# Nanobody substitutions against a Brevibacterium antiquum transferase

A tryptophan on a β-strand was the landmark of the binding site on this target, a 4'-phosphopantetheinyl transferase superfamily protein from Brevibacterium antiquum. The structures and effects described here came from computational prediction, not measurement, and real binding may differ.

Target sequence: MLNAADQPILTGAAREPLWSQGFLGSITHSRGWCKVAVAQEGVLDYLGIDVEVAALIPENVARTIHSPDELRNAADQVQLADLTSVVIFSAKESVFKAYFQATTIKLAFSQIHMTLDGDGSFWASLAHSDLPSRFSSIAGAWTISEGYVMTAAFQLKS

Starting nanobody: QVQLVESGGGLVQAGGSLRLSCAASGYLSRFSAVGWYRQAPGKERELVAGIFISDGRTYYADSVKGRFTISRDNAKNTVYLQMNSLKPEDTAVYYCAALEKGSLLLLYWGQGTQVTVSS

Here is the predicted structure of the unmutated complex.
């Protein structure tokens, strides 16, 4: 079950019945988070967000999401180590969503190299032969709150 | 109220070097990450380098790897971008941006500093 717990940047756009197919969301999530996102929405050219239930991903599925290096580098950064794979998954979903509208390129998980920081930021490197160089990296944020992983990937407005 | 102020831009010949500074009006420790972006004339803004404040790990776009170095001085609340072996395609306005620790989208960014690389 997915909730769009922090869709305040999407208050205007969150009138849509969910951000994309396959996501469940509500505009009634945290007021504090909503206020922060609205203030920053006008500074971004690209934005992808994702919300996942904070649950363990089975190892055989996790291997399709991230490399051993990604897991090793992230394991010391996620306070609840059992949730490292779902944080990486959600972050990669956010990265894909941020750039898909502009590029129409369907990025595979293996084409996104994710590095997390324990203070709630991440950096992604993207590798795809058809991807313009300006889309080869993106910064983002992650948090775990109230049983959900929430992530955002963003690029500053030109 | 956090302000980020970039400085150090200017005119330099190809092959030259510049050091950009991003001075924060408060402590760097309030941020989870600081990044340098650039916007060339007629182009979209792109992320070129970043640093995680907690542990100092750094990231670079492929186009600047080996030539640019991001670093920080916590005592001065400043993040630097050392740019070496500059090329005409590095000509852009350079901006720093910072992500508030614990936030998904609370971003601060400066006014930018112009870098012009002539042949």
């Amino acid at each position: 079950m997915l909730n769009a717990a922090d869709q305040p940047i999407l208050t205007g756009a969150a009138r849509e019945p969910l951000w994309s197919q396959g996501f469940l969301g509500s505009i009634t999530h945290s007021r504090g988070w909503c206020k922060v996102a609205v203030a920053q929405e006008g500074v971004l050219d690209y934005l992808g967000i994702d919300v996942e239930v904070a649950a363990l991903i089975p190892e055989n599925v996790a291997r399709t999401i991230h490399s051993p290096d990604e897991l090793r580098n992230a394991a010391d950064q996620v306070q609840l180590a059992d949730l490292t794979s779902v944080v990486i998954f959600s972050a990669k979903e956010s990265v894909f969503k941020a750039y898909f509208q502009a590029t129409t390129i369907k990025l595979a998980f293996s084409q996104i190299h994710m590095t997390l920081d324990g203070d709630g930021s991440f950096w992604a490197s993207l590798a795809h032969s058809d991807l313009p160089s300006r889309f080869s990296s993106i910064a983002g944020a992650w948090t775990i709150s109230e049983g959900y992983v929430m992530t955002a990937a963003f690029q500053l407005k030109s | 109220q956090v302000q980020l102020v970039e400085s150090g831009g200017g005119l330099v010949q190809a092959g030259g070097s510049l050091r950009l500074s991003c001075a924060a009006s408060g402590y760097l420790s309030r941020f989870s990450a600081v990044g340098w972006y650039r916007q060339a004339p007629g182009k979209e803004r792109e992320l070129v380098a970043g640093i995680f404040i907690s542990d100092g790990r750094t990231y670079y776009a492929d186009s600047v790897k080996g030539r640019f170095t991001i670093s920080r001085d916590n005592a001065k609340n400043t993040v630097y971008l050392q740019m070496n072996s500059l090329k005409p395609e590095d000509t852009a306005v350079y901006y720093c941006a910072a992500l508030e620790k614990g936030s998904l989208l609370l971003l601060y960014w400066g006014q930018g500093t112009q870098v012009t690389v002539s042949s």

Numbering ran sequentially along each chain, without an antibody scheme. The tryptophan was the target's Trp123. Each candidate carried substitutions in the best nanobody so far, the incumbent, and was compared with it.

## 1. Asp55Ser + Leu105Ile

Asp55 in CDR2 grazed the target's Gln77, while Leu105 in CDR3 rested on the target's Leu47, Ala152 and Phe154. Predicted binding showed a loss relative to the incumbent. Ser55 hydrogen-bonded to target Asp117, but Ile105 only brushed Ala152 and Phe154. Neither substitution could be blamed separately, and both were dropped.

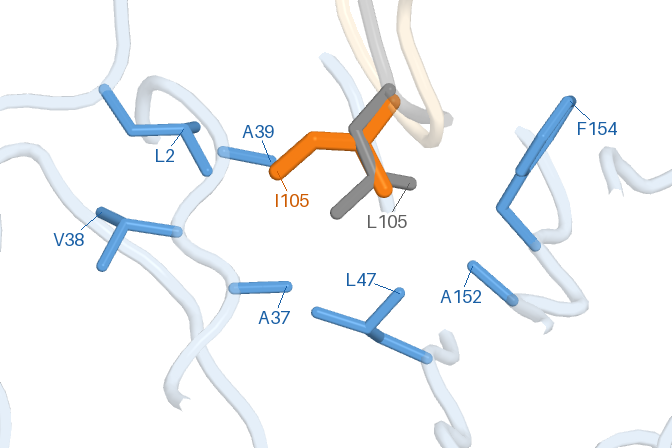
Leu105Ile near target Leu47, Ala152 and Phe154, with the old side chain gray, the new one orange and target residues blue. Each close-up shows one of several predicted models, with close polar atoms joined by dashes; some don't hold up in repeat predictions, and the text doesn't count them.

## 2. Tyr59Phe

Tyr59 in CDR2 lay against target Trp123. The candidate was predicted to bind more tightly and became the incumbent. Phe59 kept that contact and added target Thr115. Without a hydroxyl to satisfy, the ring probably settled more easily against the surface.

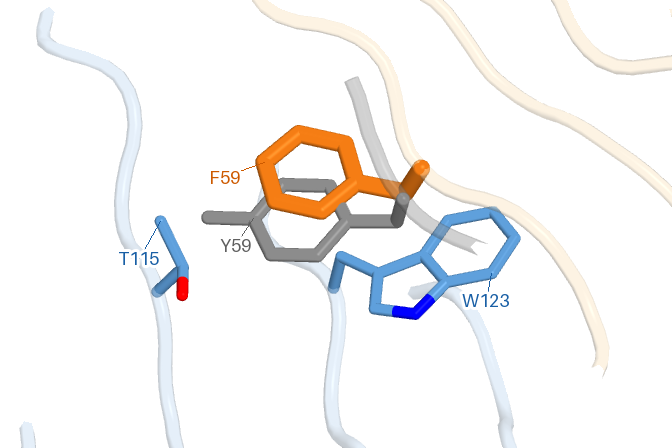
Tyr59Phe with target Thr115 and Trp123.

## 3. Ala33Ser

Ala33 in CDR1 made slight contact with target Ser121. Computed binding was essentially unchanged, so alanine stayed. Ser33 formed a hydrogen bond to Ser121, which may only have repaid the cost of taking its hydroxyl out of water.

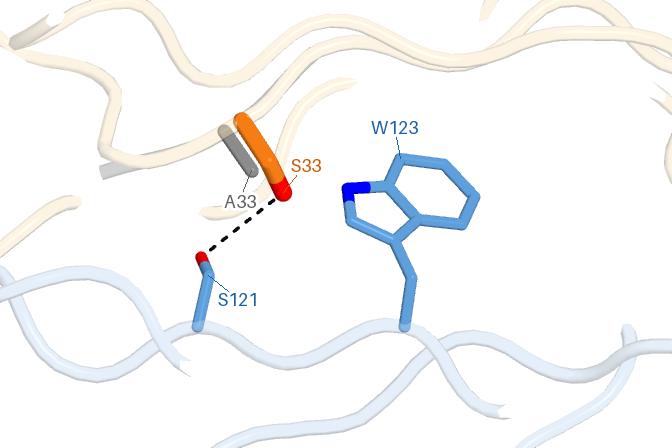
Ala33Ser with target Ser121 and Trp123.

## 4. Asp55Ser + Leu105Gly

The nanobody's Asp55 now sat near the like charge of target Asp117, and Leu105 covered target Leu47, Ala152 and Phe154. The predicted result was a large loss, and the pair was rejected. No reliable binding arrangement emerged. Removing the leucine side chain may have cost more than any relief of charge repulsion returned.

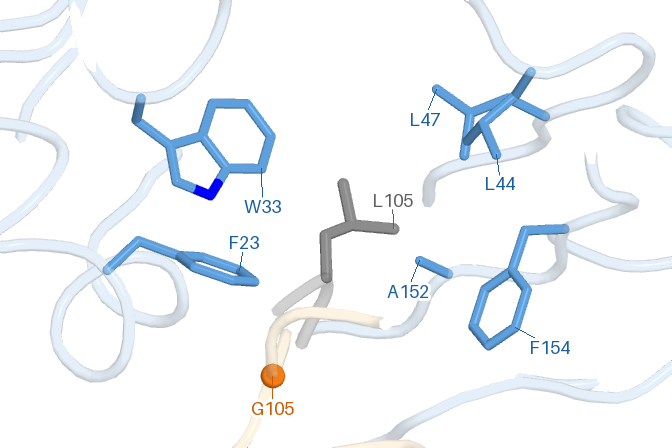
Leu105Gly, overlaid on the earlier pose, near target Leu47, Ala152 and Phe154.

## 5. Leu105Val

Leu105, on the same hydrophobic patch of the target, was replaced alone. The candidate was expected to bind about as tightly as the incumbent, which stayed. Val105 merely grazed target Ala37, so the leucine's particular contacts appeared dispensable, at least with a small hydrophobic side chain in its place.

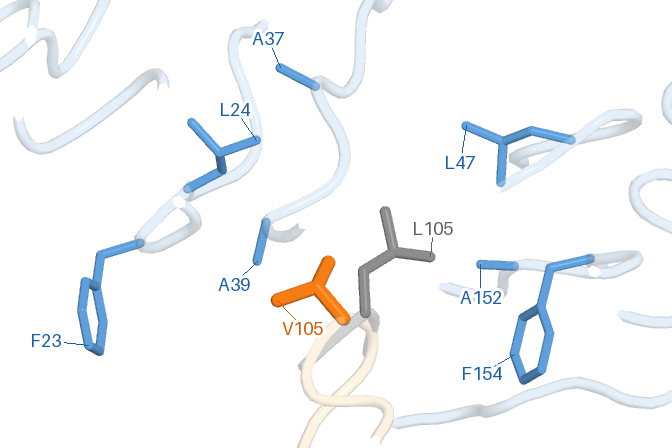
Leu105Val near target Ala37, Leu47, Ala152 and Phe154.

## 6. Gly102Arg + Leu104Ile

In CDR3, Gly102 shared a backbone hydrogen bond with target Asp119, and Leu104 nestled against target Ala141, Trp142, Thr143, Met150 and Thr151. There was no appreciable change in modelled binding, and neither substitution was kept. Ile104 touched the same residues, while Arg102 retained the backbone bond and added a salt bridge to Asp119. Solvent-exposed salt bridges often contribute little, which may have applied here.

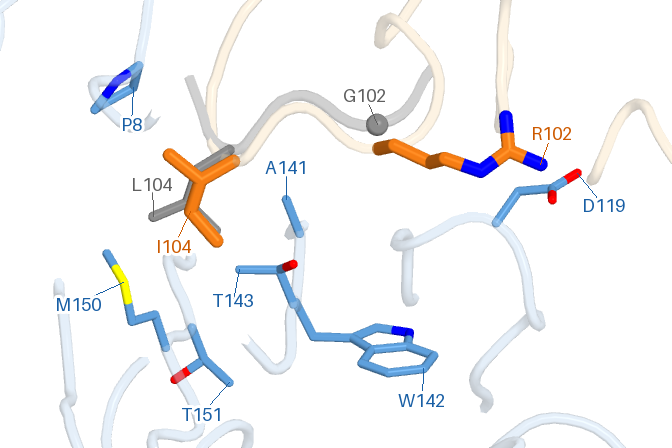
Gly102Arg + Leu104Ile with target Asp119, Trp142, Thr143 and Met150.

## 7. Phe52Leu

Phe52 in CDR2 spanned target Thr115, Leu116, Asp117, Ser121 and Phe122. Predicted binding fell far below the incumbent's, so phenylalanine stayed. The candidate could not be placed dependably on the target. A branched aliphatic side chain probably could not replace a flat ring across these strands.

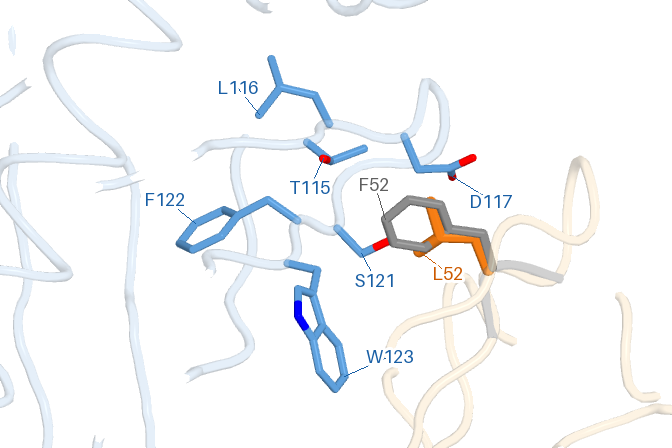
Phe52Leu, overlaid on the earlier pose, with target Thr115, Leu116, Asp117, Ser121, Phe122 and Trp123.

## 8. Ser32Tyr + Arg57Gln

Ser32 in CDR1 touched target Asp119. Arg57 in CDR2 hydrogen-bonded to the backbone of target Leu116 and formed a salt bridge with target Asp117. The candidate was predicted to bind far more loosely and was discarded. Its position on the target was unresolved. Crowding by tyrosine or loss of the positive charge beside an acidic loop could each have contributed.

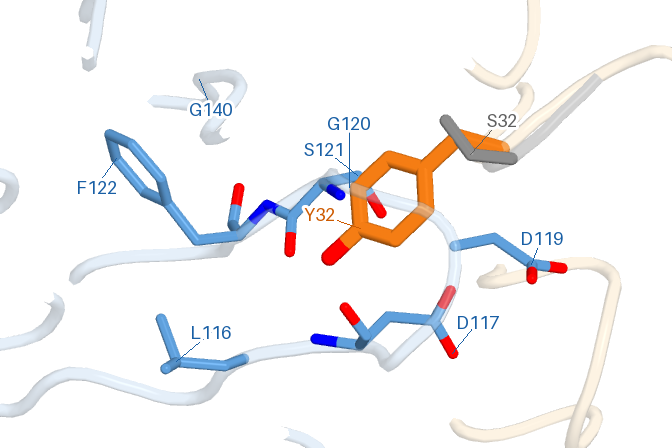
Ser32Tyr, overlaid on the earlier pose, near target Asp117, Asp119 and Ser121.

## 9. Leu105Gly

Leu105, which met target Leu47, Ala152 and Phe154, lost its side chain with no accompanying substitution. Computed binding decreased, and leucine stayed. Gly105 made no lasting contact, the nanobody shifted, and its framework Tyr37 left target Gln155. Since valine had been tolerated, glycine may have made the loop too flexible. The milder loss than in candidate 4 also suggested that Asp55Ser had done harm there.

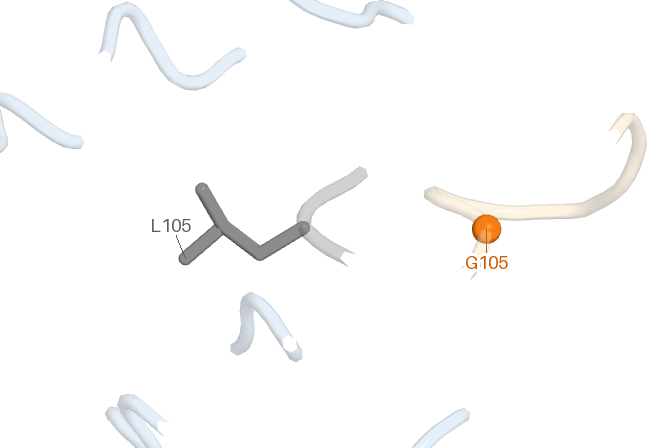
Leu105Gly with the old binder overlaid on the new pose and no target residue near enough to draw.

## 10. Leu104Tyr

The nanobody's Leu104 lay on target Ala141, Trp142, Thr143, Met150 and Thr151. The prediction was a gain in binding, making this the incumbent. Tyr104 gave up Ala141 and Trp142, reached target Ala152 and hydrogen-bonded to the backbone of Thr151. Elsewhere, the nanobody's Phe59 picked up target Ser125. The ring likely filled this site better than leucine or isoleucine had.

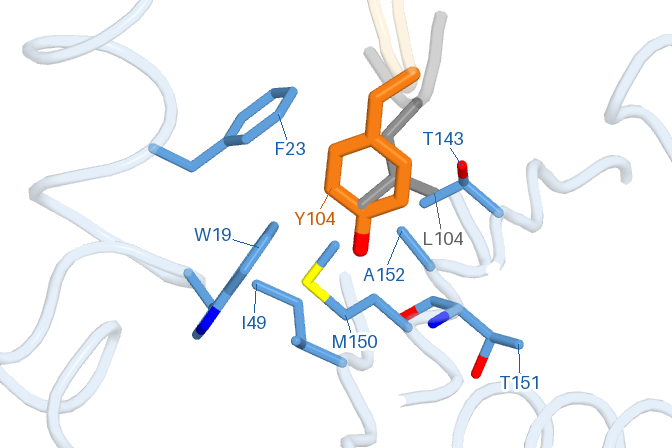
Leu104Tyr with target Thr143, Met150, Thr151 and Ala152.

## 11. Gly35Asp

Gly35 in CDR1 lightly touched target Trp123. The candidate was expected to be a far looser binder and was rejected. No credible complex was obtained. Aspartate probably forced both bulk and an unpaired charge into the narrow space beside the tryptophan.

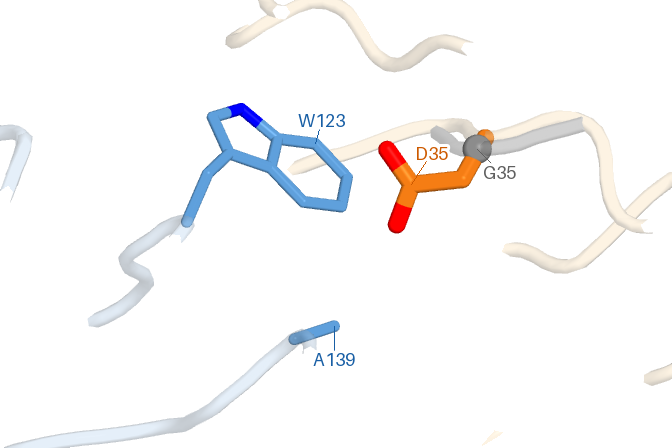
Gly35Asp, overlaid on the earlier pose, with target Trp123 and Ala139.

## 12. Phe59Tyr

The nanobody's Phe59 now contacted target Trp123, Ala124, Ser125 and Ser137. Restoring the hydroxyl decreased predicted binding, so phenylalanine remained. Tyr59 lost Ala124 and showed no compensating hydrogen bond. As in candidate 2, the site seemed to prefer a nonpolar ring.

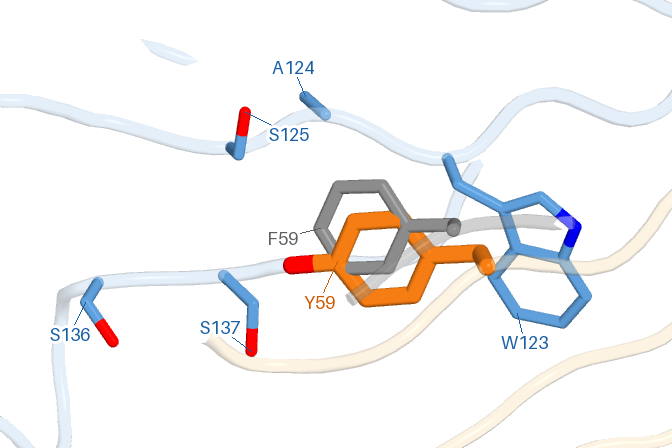
Phe59Tyr with target Trp123, Ala124, Ser125 and Ser137.

## 13. Ile51Met

Ile51 in CDR2 only skimmed target Trp123. Modelled binding showed a large loss, and isoleucine was retained. Met51 had no persistent target contact. The nanobody's Phe59 regained target Thr115, but its Ala33 and Phe52 came off Trp123, and its Leu47 lost a backbone hydrogen bond to target Ser137. Ile51 may therefore have mattered by bracing its neighbours.

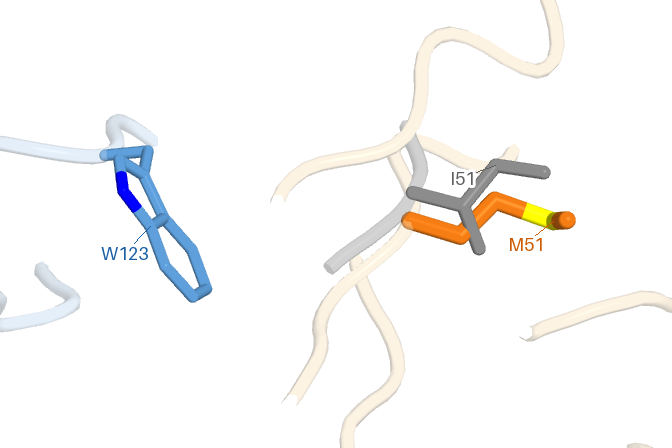
Ile51Met with target Trp123.

## 14. Ser32Asn + Leu99Ser

The nanobody's Ser32 met target Asp119, and Leu99 in CDR3 leaned on target Ser121 and Ala141. The candidate was predicted to bind much less tightly and was dropped. It had no well-defined placement. Serine could have left a cavity at position 99, or asparagine could have crowded position 32; the pair did not distinguish these explanations.

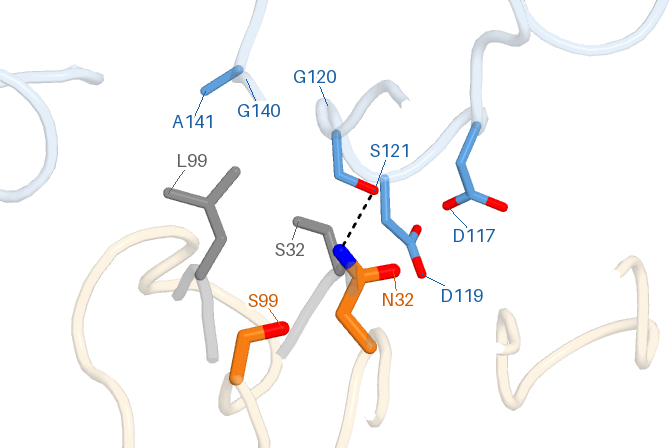
Ser32Asn + Leu99Ser near target Asp119, Ser121 and Ala141.

## 15. Ala33Lys + Ser54Leu

The nanobody's Ala33 now rested on target Trp123, while Ser54 in CDR2 brushed target Asp117 and Asp119. Computed binding dropped steeply, and both were discarded. The prediction did not settle on a complex. Lysine may have been too long where alanine and serine fitted, and leucine may have suited the acidic loop poorly.

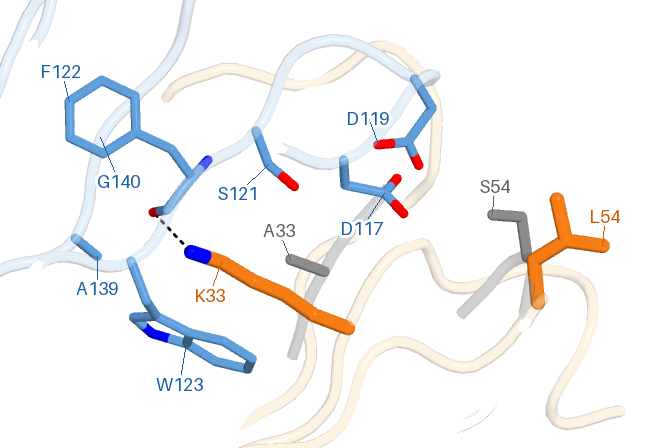
Ala33Lys + Ser54Leu, with target Asp117, Asp119, Ser121 and Trp123.

## 16. Phe52Met

The nanobody's Phe52 covered target Thr115, Leu116, Asp117, Ser121, Phe122 and Trp123. Predicted binding showed a large loss against the incumbent, which stayed. As with leucine, no trustworthy arrangement was found. Hydrophobicity alone seemed insufficient without the ring's breadth and rigidity.

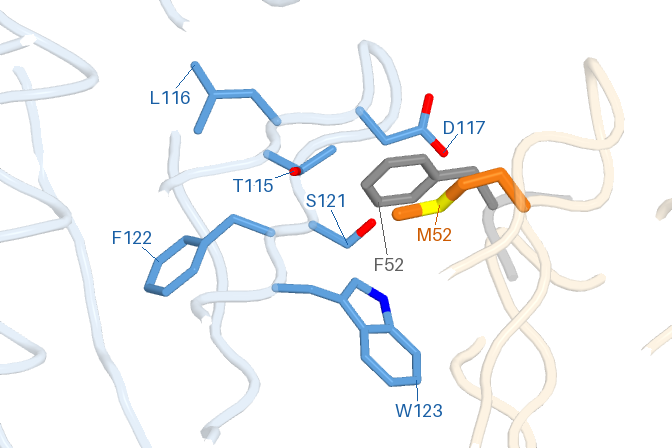
Phe52Met, overlaid on the earlier pose, with target Thr115, Leu116, Asp117, Ser121, Phe122 and Trp123.

## 17. Tyr104Phe + Leu106Lys

In CDR3, Tyr104 contacted target Thr143, Met150, Thr151 and Ala152, with a hydrogen bond to the Thr151 backbone, while Leu106 had no regular target contact. The candidate was predicted to bind more tightly and became the incumbent. Phe104 lost the hydrogen bond but kept the packing and recovered target Ala141 and Trp142. Lys106 also stayed clear of the target. A better-seated ring was a plausible cause, though a contribution from lysine could not be excluded.

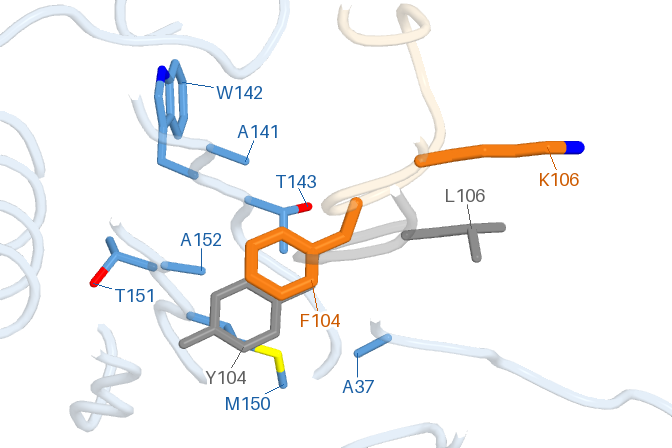
Tyr104Phe + Leu106Lys with target Ala141, Trp142, Thr143, Met150, Thr151 and Ala152.

## The best design and what the predictions favored

The best design carried Tyr59Phe + Leu104Phe + Leu106Lys. It was predicted to bind far better than the starting nanobody, with a confidently modelled interface.

Final nanobody: QVQLVESGGGLVQAGGSLRLSCAASGYLSRFSAVGWYRQAPGKERELVAGIFISDGRTFYADSVKGRFTISRDNAKNTVYLQMNSLKPEDTAVYYCAALEKGSFLKLYWGQGTQVTVSS

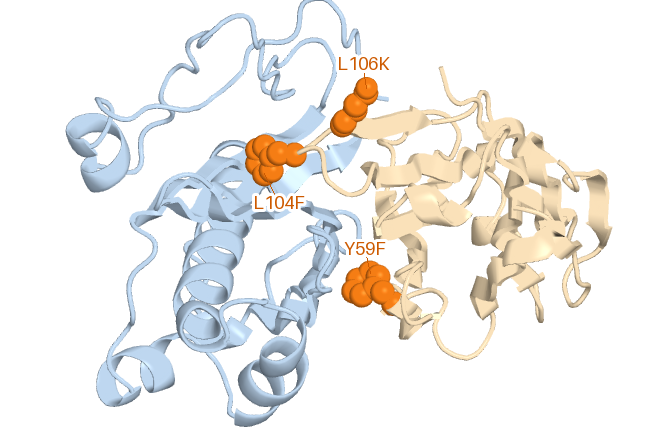
The final complex, with the target pale blue, the nanobody pale orange and side chains differing from the start as orange spheres.

The predictions favored aromatic rings at three nanobody positions: Phe52 across the target strands beside Trp123, Phe59 on Trp123 and its neighbours, and Phe104 at target Thr143, Met150 and Ala152. Tyrosine also outperformed leucine at 104, but fell short of phenylalanine at 59. Around Trp123, they favored keeping Ile51, Gly35 and a small residue at 33. Position 105 accepted leucine or valine.

The nanobody's Ser32, Arg57 and Leu99 were substituted only in pairs, so the case for keeping each was less certain. Untested contacts included its Lys101 salt bridge to target Asp119, its Glu44 salt bridge to target Arg134, and its Leu47 packing on Trp123.

Added hydrogen bonds or salt bridges did not reliably improve predicted binding. The predictions argued for avoiding aliphatic replacements at 52, methionine at 51, glycine at 105, and bulky or charged side chains in the tight space next to the target's Trp123.